# Side-chain recognition at the surface of a YCII-related domain

The target was a YCII-related domain-containing protein from an Actinomycetes bacterium. Its site spanned several helices and adjoining loops, mixing charged side chains with small nonpolar patches.

Target sequence: MNRTLDEGEAAATMPRFACFLRPPTSDPRPVSAEVLAAHTAYLHQLLADGRLVAAGLLDDPREGLMVFDAVDLEHARAIAAADPAVADGGRQAIVRQWNVEIERSRETTSPT

Starting binder, a minibinder of 81 residues: SEEEKEELKLLKIIFRILDRLFKIVQKAERRIAKKAEKNGGKLSKDDKKILKSLAIIKKILTALQAYFTKKYRKIAAKESQ

Co-folded model of the target and the binder:
Amino acid sequence: MNRTLDEGEAAATMPRFACFLRPPTSDPRPVSAEVLAAHTAYLHQLLADGRLVAAGLLDDPREGLMVFDAVDLEHARAIAAADPAVADGGRQAIVRQWNVEIERSRETTSPT
Amino acid sequence: SEEEKEELKLLKIIFRILDRLFKIVQKAERRIAKKAEKNGGKLSKDDKKILKSLAIIKKILTALQAYFTKKYRKIAAKESQ
Repeated sequence: MNRTLDEGEAAATMPRFACFLRPPTSDPRPVSAEVLAAHTAYLHQLLADGRLVAAGLLDDPREGLMVFDAVDLEHARAIAAADPAVADGGRQAIVRQWNVEIERSRETTSPT
Repeated sequence: SEEEKEELKLLKIIFRILDRLFKIVQKAERRIAKKAEKNGGKLSKDDKKILKSLAIIKKILTALQAYFTKKYRKIAAKESQ
């Protein structure tokens, strides 16, 4: 009998969101070293308090993806908007609910 | 249980309140930043103090988000059983 709840019991029932961070369409500008440091600290805080699943750069290093849990889309957008890189205006956040159906490290006790 | 479902609803309201407070702080930060732009990028000593206070408030709001997220998860996990 396999138990699959090892992803953190709190994360098993919370909706999951993908947040893409990209330069604004009309006026891409660099993120300052100070803003980047604050952004990194924000991600580590989300990780430490169990909200962040993973974060990293995409194949274009000006673009990032962070995956985190929130109670609904409005909450997820607030988490994204609180990111210093987004609040500064150097990055635009695109937040979408990610209905995870298949993942390597997750099993359930149900037949499916 | 119905009690636990009601608790989850109240937690969503708490998140809405925390989100609104965070927006107010960010608006204040942006106002000070715009003032500094008009003054050649310089912040007064008073504006530096205000920004430090706003940063502390943001840390408090973020800590409350974390606390209530943990609480939400524990209740939601029980409800799913």

The binder met the site with two helices, the first lying against target Val71, His75, Ala78 and Ala82, the second against Met14, Gln45, Asp49 and Arg51. All structures and outcomes here were computed, and none was confirmed by experiment. Each candidate was made from, and compared with, the best design so far.

1. Binder phenylalanine 15, which rested against target Val71 and His75, was changed to methionine. Predicted affinity rose sharply, and the change was kept. Met15 retained Val71 while the binder shifted, its Lys12 forming salt bridges to target Asp72 and Glu74 and its Arg16 trading Asp72 for His75. A flexible nonpolar chain may have let the helix settle better than a rigid ring did.

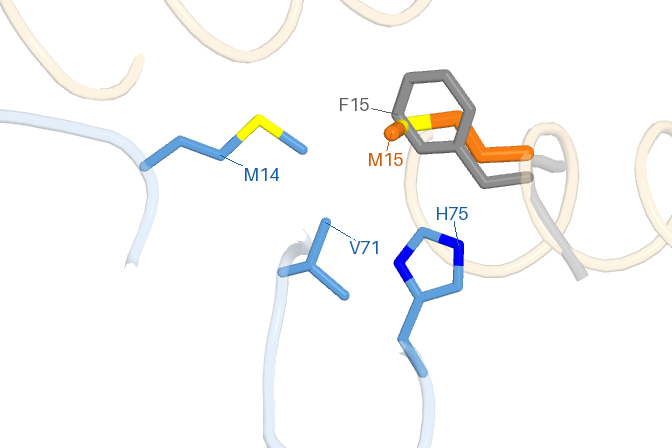
Phenylalanine 15 to methionine near target Met14, Val71 and His75, with the old binder overlaid on the new pose (old side chain gray, new orange, target blue). Dashes in these pictures mark polar contacts in a single prediction; the description keeps to bonds found in a majority of the models.

2. Binder threonine 62 went to serine and arginine 73 to alanine. Thr62 had touched target Gln45, Ala48 and Asp49; Arg73 had lain against Met14, hydrogen-bonded to the Gly50 backbone and paired with Asp69. The combination was predicted to impair binding severely. The binder took a different pose, with Ser62 bonded to target Asp72 and Ala73 against Ala82. Loss of the arginine's anchoring was a plausible cause, though neither change was tested alone.

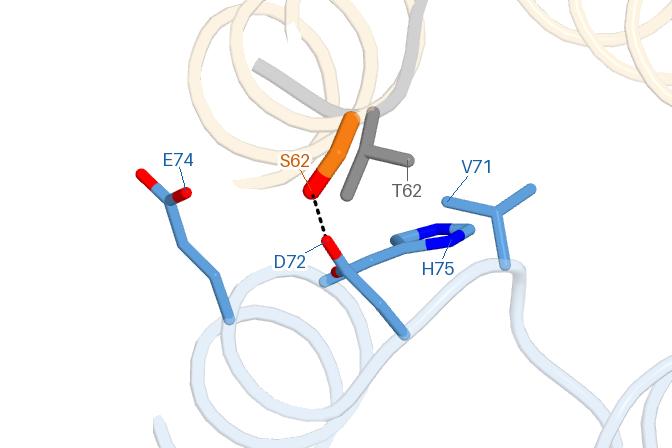
Threonine 62 to serine near target Val71, Asp72, Glu74 and His75, with the old binder overlaid on the new pose.

3. Binder aspartate 19, salt-bridged to target Arg51 and hydrogen-bonded to His75, became glutamate, while glutamine 26, which grazed Tyr42, Ala82 and Pro84, became arginine. Predicted affinity fell steeply. Glu19 kept the aspartate's partners and Arg26 reached Tyr42 and Gln45, but binder Lys12 and Arg30 lost their salt bridges. Either longer side chain may have disturbed the fit along the helix.

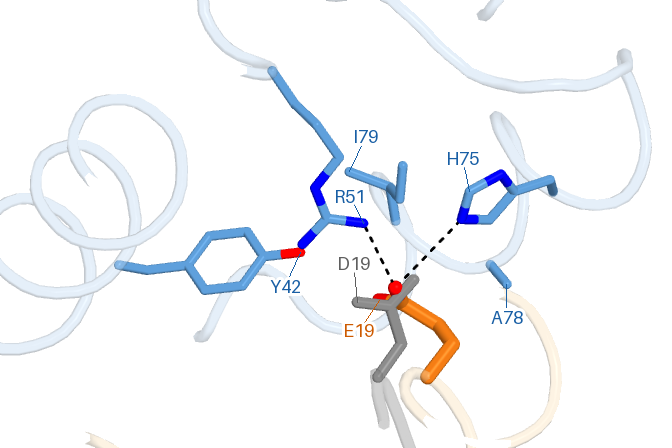
Aspartate 19 to glutamate near target Tyr42, Arg51, His75, Ala78 and Ile79.

4. Binder arginine 16 was changed to tyrosine and alanine 66 to glycine. Arg16 had paired with target Glu74 and touched His75, and Ala66 had met Asp49. Predicted affinity fell. Tyr16 only brushed Ala78, Gly66 scarcely reached Asp49, and binder Lys12 also lost its bridge to Glu74. Weaker charge pairing, glycine's poor helix propensity, or both could have been responsible.

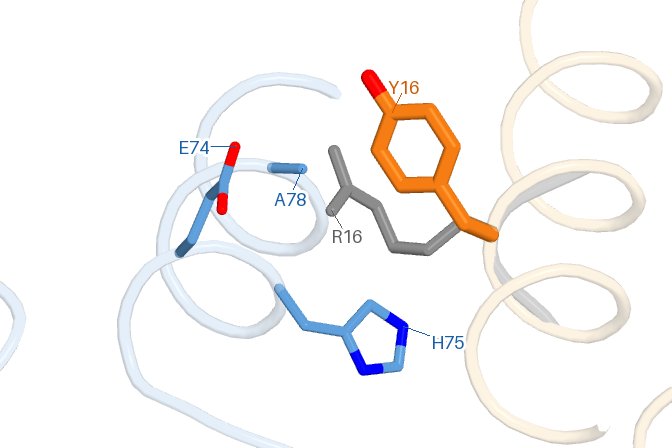
Arginine 16 to tyrosine near target Glu74, His75 and Ala78.

5. Binder arginine 30, which formed a salt bridge with target Asp88, was changed to alanine. Predicted affinity held about level, and the change was not kept. Ala30 made no lasting contact, suggesting that the bridge had contributed little in this pose, as is common for solvent-exposed ion pairs.

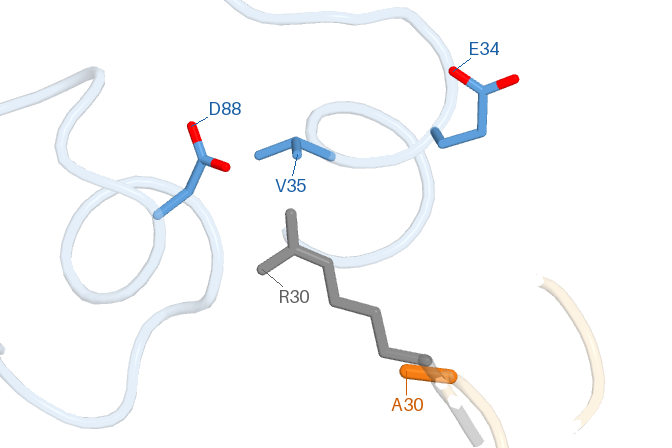
Arginine 30 to alanine near target Glu34, Val35 and Asp88.

6. Binder phenylalanine 22, lying against target Gln45, went to arginine, and tyrosine 72, covering Met14 and Val71, went to serine. A large fall in predicted affinity followed. Arg22 hydrogen-bonded to Gln45, but Ser72 hardly reached Met14 and binder Met15 lost Val71. The new polar bond apparently could not replace the nonpolar surface given up by the two changes.

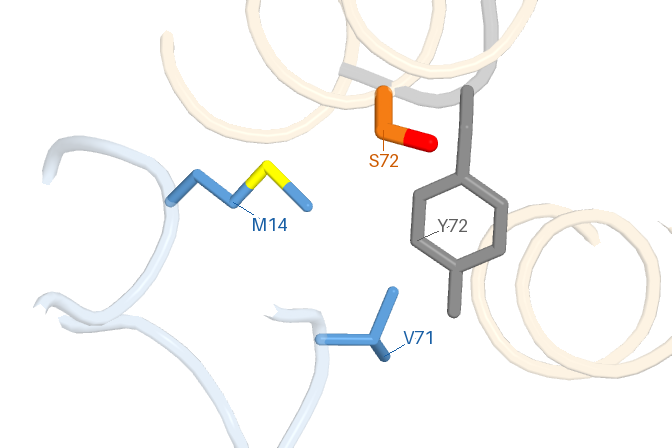
Tyrosine 72 to serine near target Met14 and Val71.

7. Binder threonine 62, adjoining target Gln45, Ala48 and Asp49, was changed to arginine. This was predicted to impair binding greatly. The candidate could not be placed reliably on the target, so contacts offered no explanation; arginine may simply have been too large.

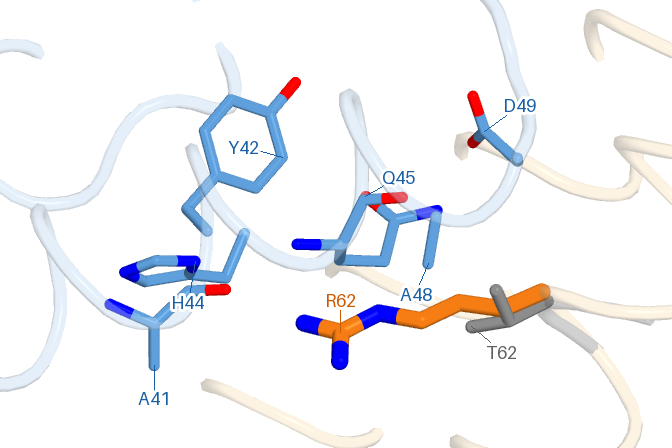
Threonine 62 to arginine, overlaid on the earlier pose, near target Ala41, Tyr42, His44, Gln45, Ala48 and Asp49.

8. Binder aspartate 19, the partner of target Arg51 and His75, was changed to serine. Predicted affinity fell a long way. Ser19 still bonded to His75 and touched Ala78, but the Arg51 bridge was gone. As the binder shifted, its Lys12 lost its bridges to target Asp72 and Glu74, while Arg16 and Arg20 gained bridges to them. These exchanges left the cause unclear.

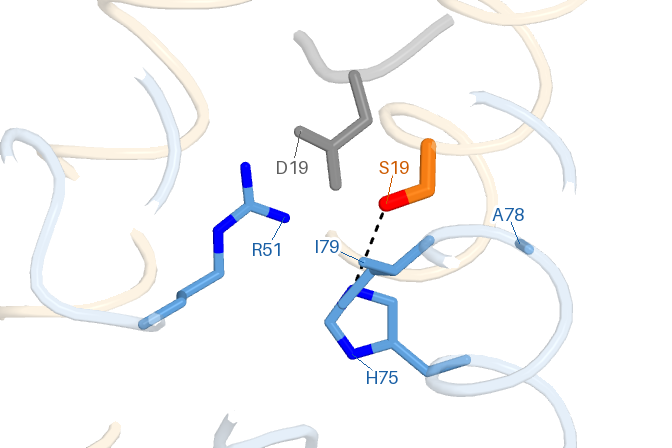
Aspartate 19 to serine near target Arg51, His75, Ala78 and Ile79.

9. Binder phenylalanine 22, next to target Gln45, was changed to glutamate. The result was a steep drop in predicted affinity. Glu22 kept that contact and added a hydrogen bond to it, which probably did not repay the cost of stripping water from a charged group where a nonpolar ring had sat.

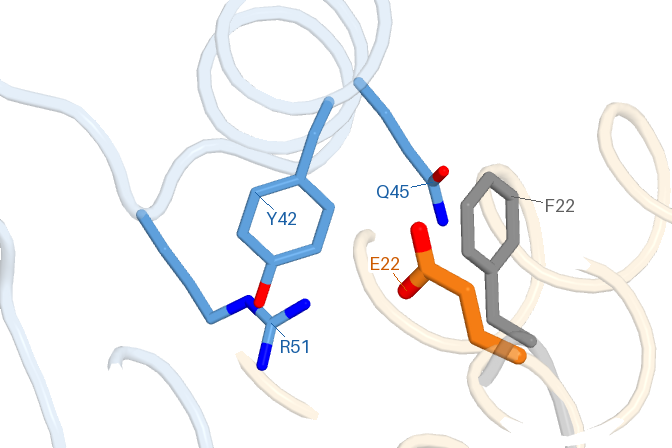
Phenylalanine 22 to glutamate near target Tyr42, Gln45 and Arg51.

10. Binder lysine 23, which skimmed target Ala82, became alanine, and alanine 33, which had no regular partner, became lysine. The pair was predicted to improve binding and was carried forward. Neither new residue touched the target consistently, so the contacts did not explain the gain.

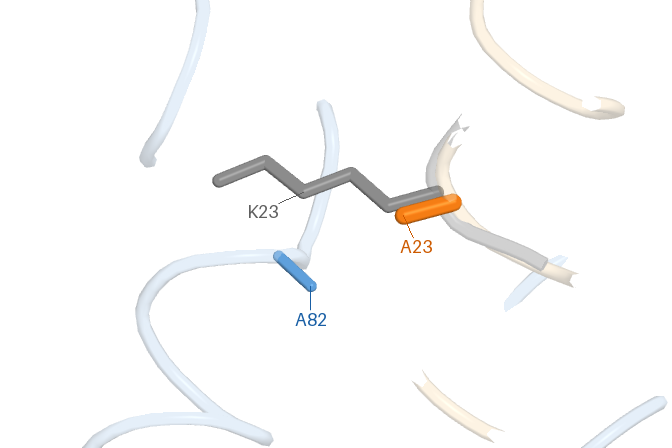
Lysine 23 to alanine near target Ala82.

11. Binder glutamine 65, resting against target Asp49 and Arg51, was changed to serine. Predicted affinity fell. Ser65 hydrogen-bonded to both, yet binder Thr69 lost its contact with Arg51. The longer glutamine may have supplied a snugness worth more than those bonds.

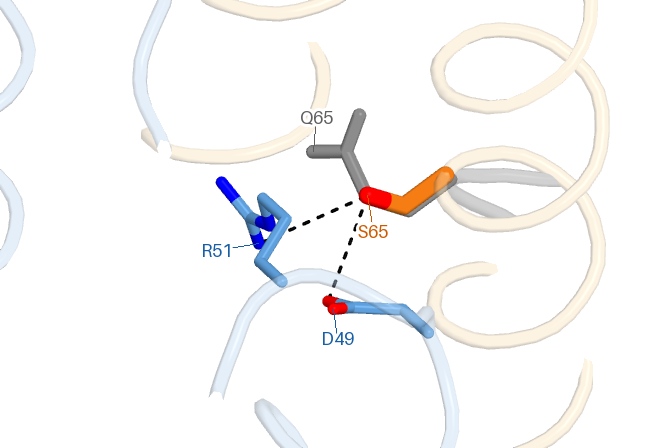
Glutamine 65 to serine near target Asp49 and Arg51.

12. Binder phenylalanine 22, beside target Gln45, went to tryptophan, and tyrosine 72, over Met14 and Val71, went to leucine. Together they were predicted to impair binding heavily. Trp22 spread across Ala41, Tyr42 and Gln45, while Leu72 kept only Val71. The binder shifted, parting its Met15 from Val71 and its Arg16 and Asp19 from His75. Shape seemed to matter even among nonpolar residues, though the two effects could not be separated.

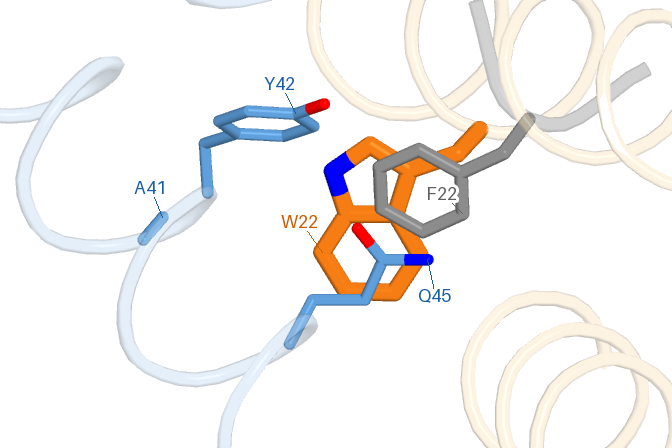
Phenylalanine 22 to tryptophan near target Ala41, Tyr42 and Gln45.

13. Binder glutamine 65, in contact with target Asp49 and Arg51, was changed to aspartate. Predicted affinity fell sharply. In a shifted pose, Asp65 paired with Arg51 and bonded to His75, both of which binder Asp19 lost. The new acid appeared to compete for existing partners, and the nearby target Asp49 may also have repelled it.

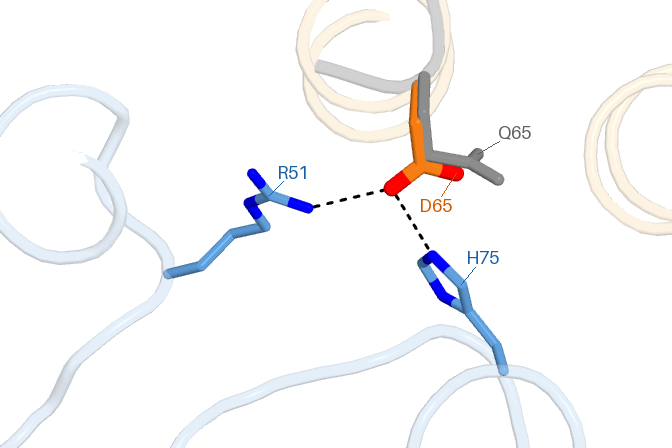
Glutamine 65 to aspartate near target Arg51 and His75, with the old binder overlaid on the new pose.

14. Binder methionine 15, which leaned on target Val71, was changed to arginine. Predicted binding was greatly impaired, and no dependable pose emerged. A bulky positive group was presumably ill suited to a nonpolar patch close to target Arg51.

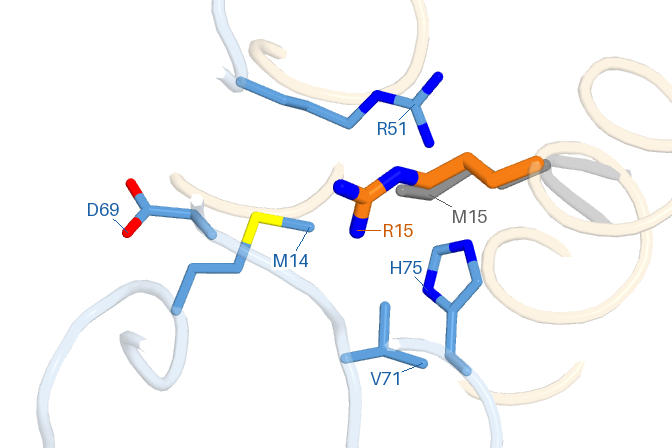
Methionine 15 to arginine, overlaid on the earlier pose, near target Met14, Arg51, Asp69, Val71 and His75.

15. Binder arginine 73, which engaged target Met14, Asp69 and the Gly50 backbone, was changed to lysine. Predicted affinity declined. Lys73 kept all those partners, so the contacts alone did not account for the loss. Arginine's broad, flat guanidinium group may have spanned the backbone and the carboxylate with better geometry.

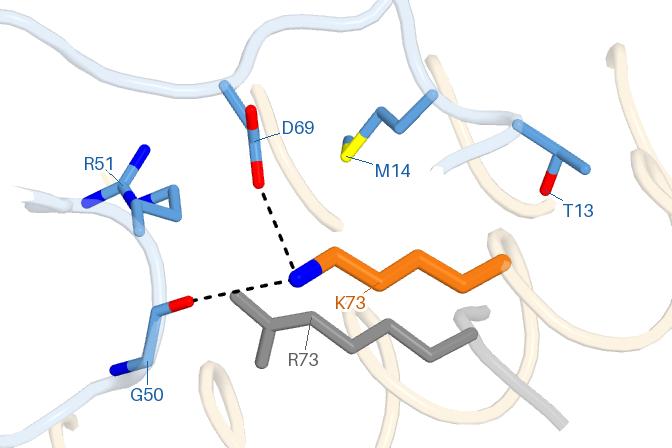
Arginine 73 to lysine near target Thr13, Met14, Gly50, Arg51 and Asp69.

16. Binder aspartate 19, still tied to target Arg51 and His75, became alanine, and lysine 34, with no settled contact, became arginine. Predicted affinity rose, and both changes were kept. Ala19 sat against Ala78, and Arg34 engaged the side chain and backbone of target Asp88, despite the like charge of target Arg29 nearby. The binder shifted: its Met15 gained His75, Arg16 regained Asp72, Phe22 moved from Gln45 to Ala82, and Thr62 left Ala48 and Asp49. Alanine may have suited the nonpolar Ala78 surface better than serine had, but the new arginine could equally have driven the gain.

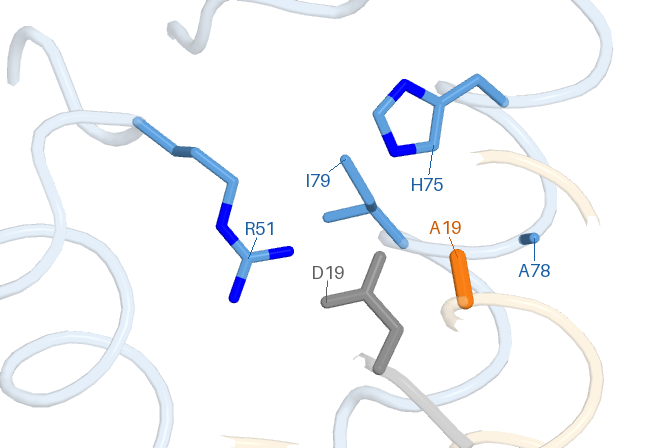
Aspartate 19 to alanine near target Arg51, His75, Ala78 and Ile79.

17. Binder threonine 62, now hydrogen-bonded to target Gln45, went to glutamine, and serine 80, which had no stable contact, went to alanine. Predicted affinity was essentially unchanged, and neither change was kept. Gln62 touched Gln45 and bonded to Asp49, apparently an even exchange, while Ala80 likewise found no partner.

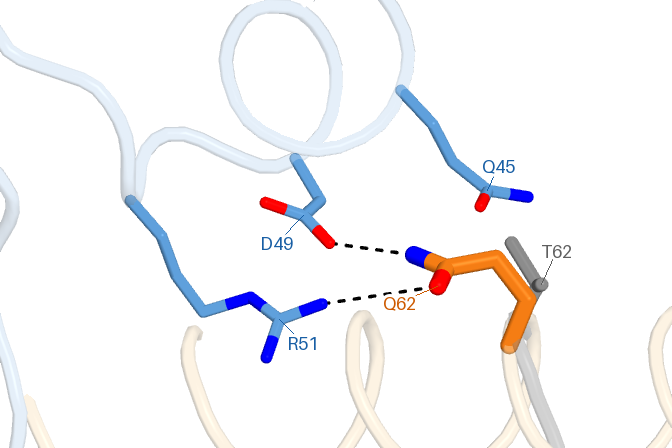
Threonine 62 to glutamine near target Gln45, Asp49 and Arg51.

Candidate 16 was the best design overall, with a confidently modelled interface and a predicted affinity far above that of the start. It carried phenylalanine 15 to methionine, aspartate 19 to alanine, lysine 23 to alanine, alanine 33 to lysine and lysine 34 to arginine.

Final sequence: SEEEKEELKLLKIIMRILARLFAIVQKAERRIKRKAEKNGGKLSKDDKKILKSLAIIKKILTALQAYFTKKYRKIAAKESQ

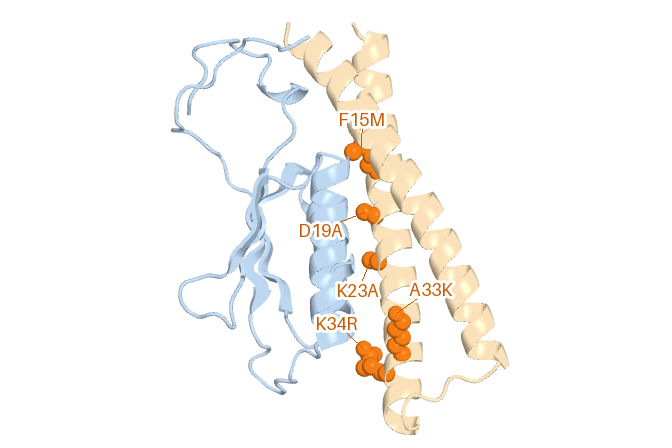
The final complex, with the target pale blue, the binder pale orange and side chains that differ from the start as orange spheres.

The predictions favored nonpolar contacts bordered by positive charges. On the first helix, they preferred a flexible methionine at binder position 15 against target Val71 and His75, and phenylalanine at 22, finally against Tyr42 and Ala82. Alanines at 19 and 23 faced the target's Ala78, Ala81 and Ala82, while Arg16 met Asp72 and Glu74, Lys33 met Glu34, and Arg34 met Asp88, although these positions were favored only in paired changes. On the second helix, the predictions favored arginine at 73 for target Asp69 and the Gly50 backbone, glutamine at 65 beside Arg51, and a neutral polar threonine or glutamine at 62 near Gln45. Tyr72, over target Met14 and Val71, also appeared worth keeping, though it was never changed alone. The choices to avoid were arginine at 15 or 62, a charge at 22, serine at 19, a short polar side chain at 65 and lysine at 73. A new hydrogen bond or salt bridge seldom raised predicted affinity when it cost an existing close fit.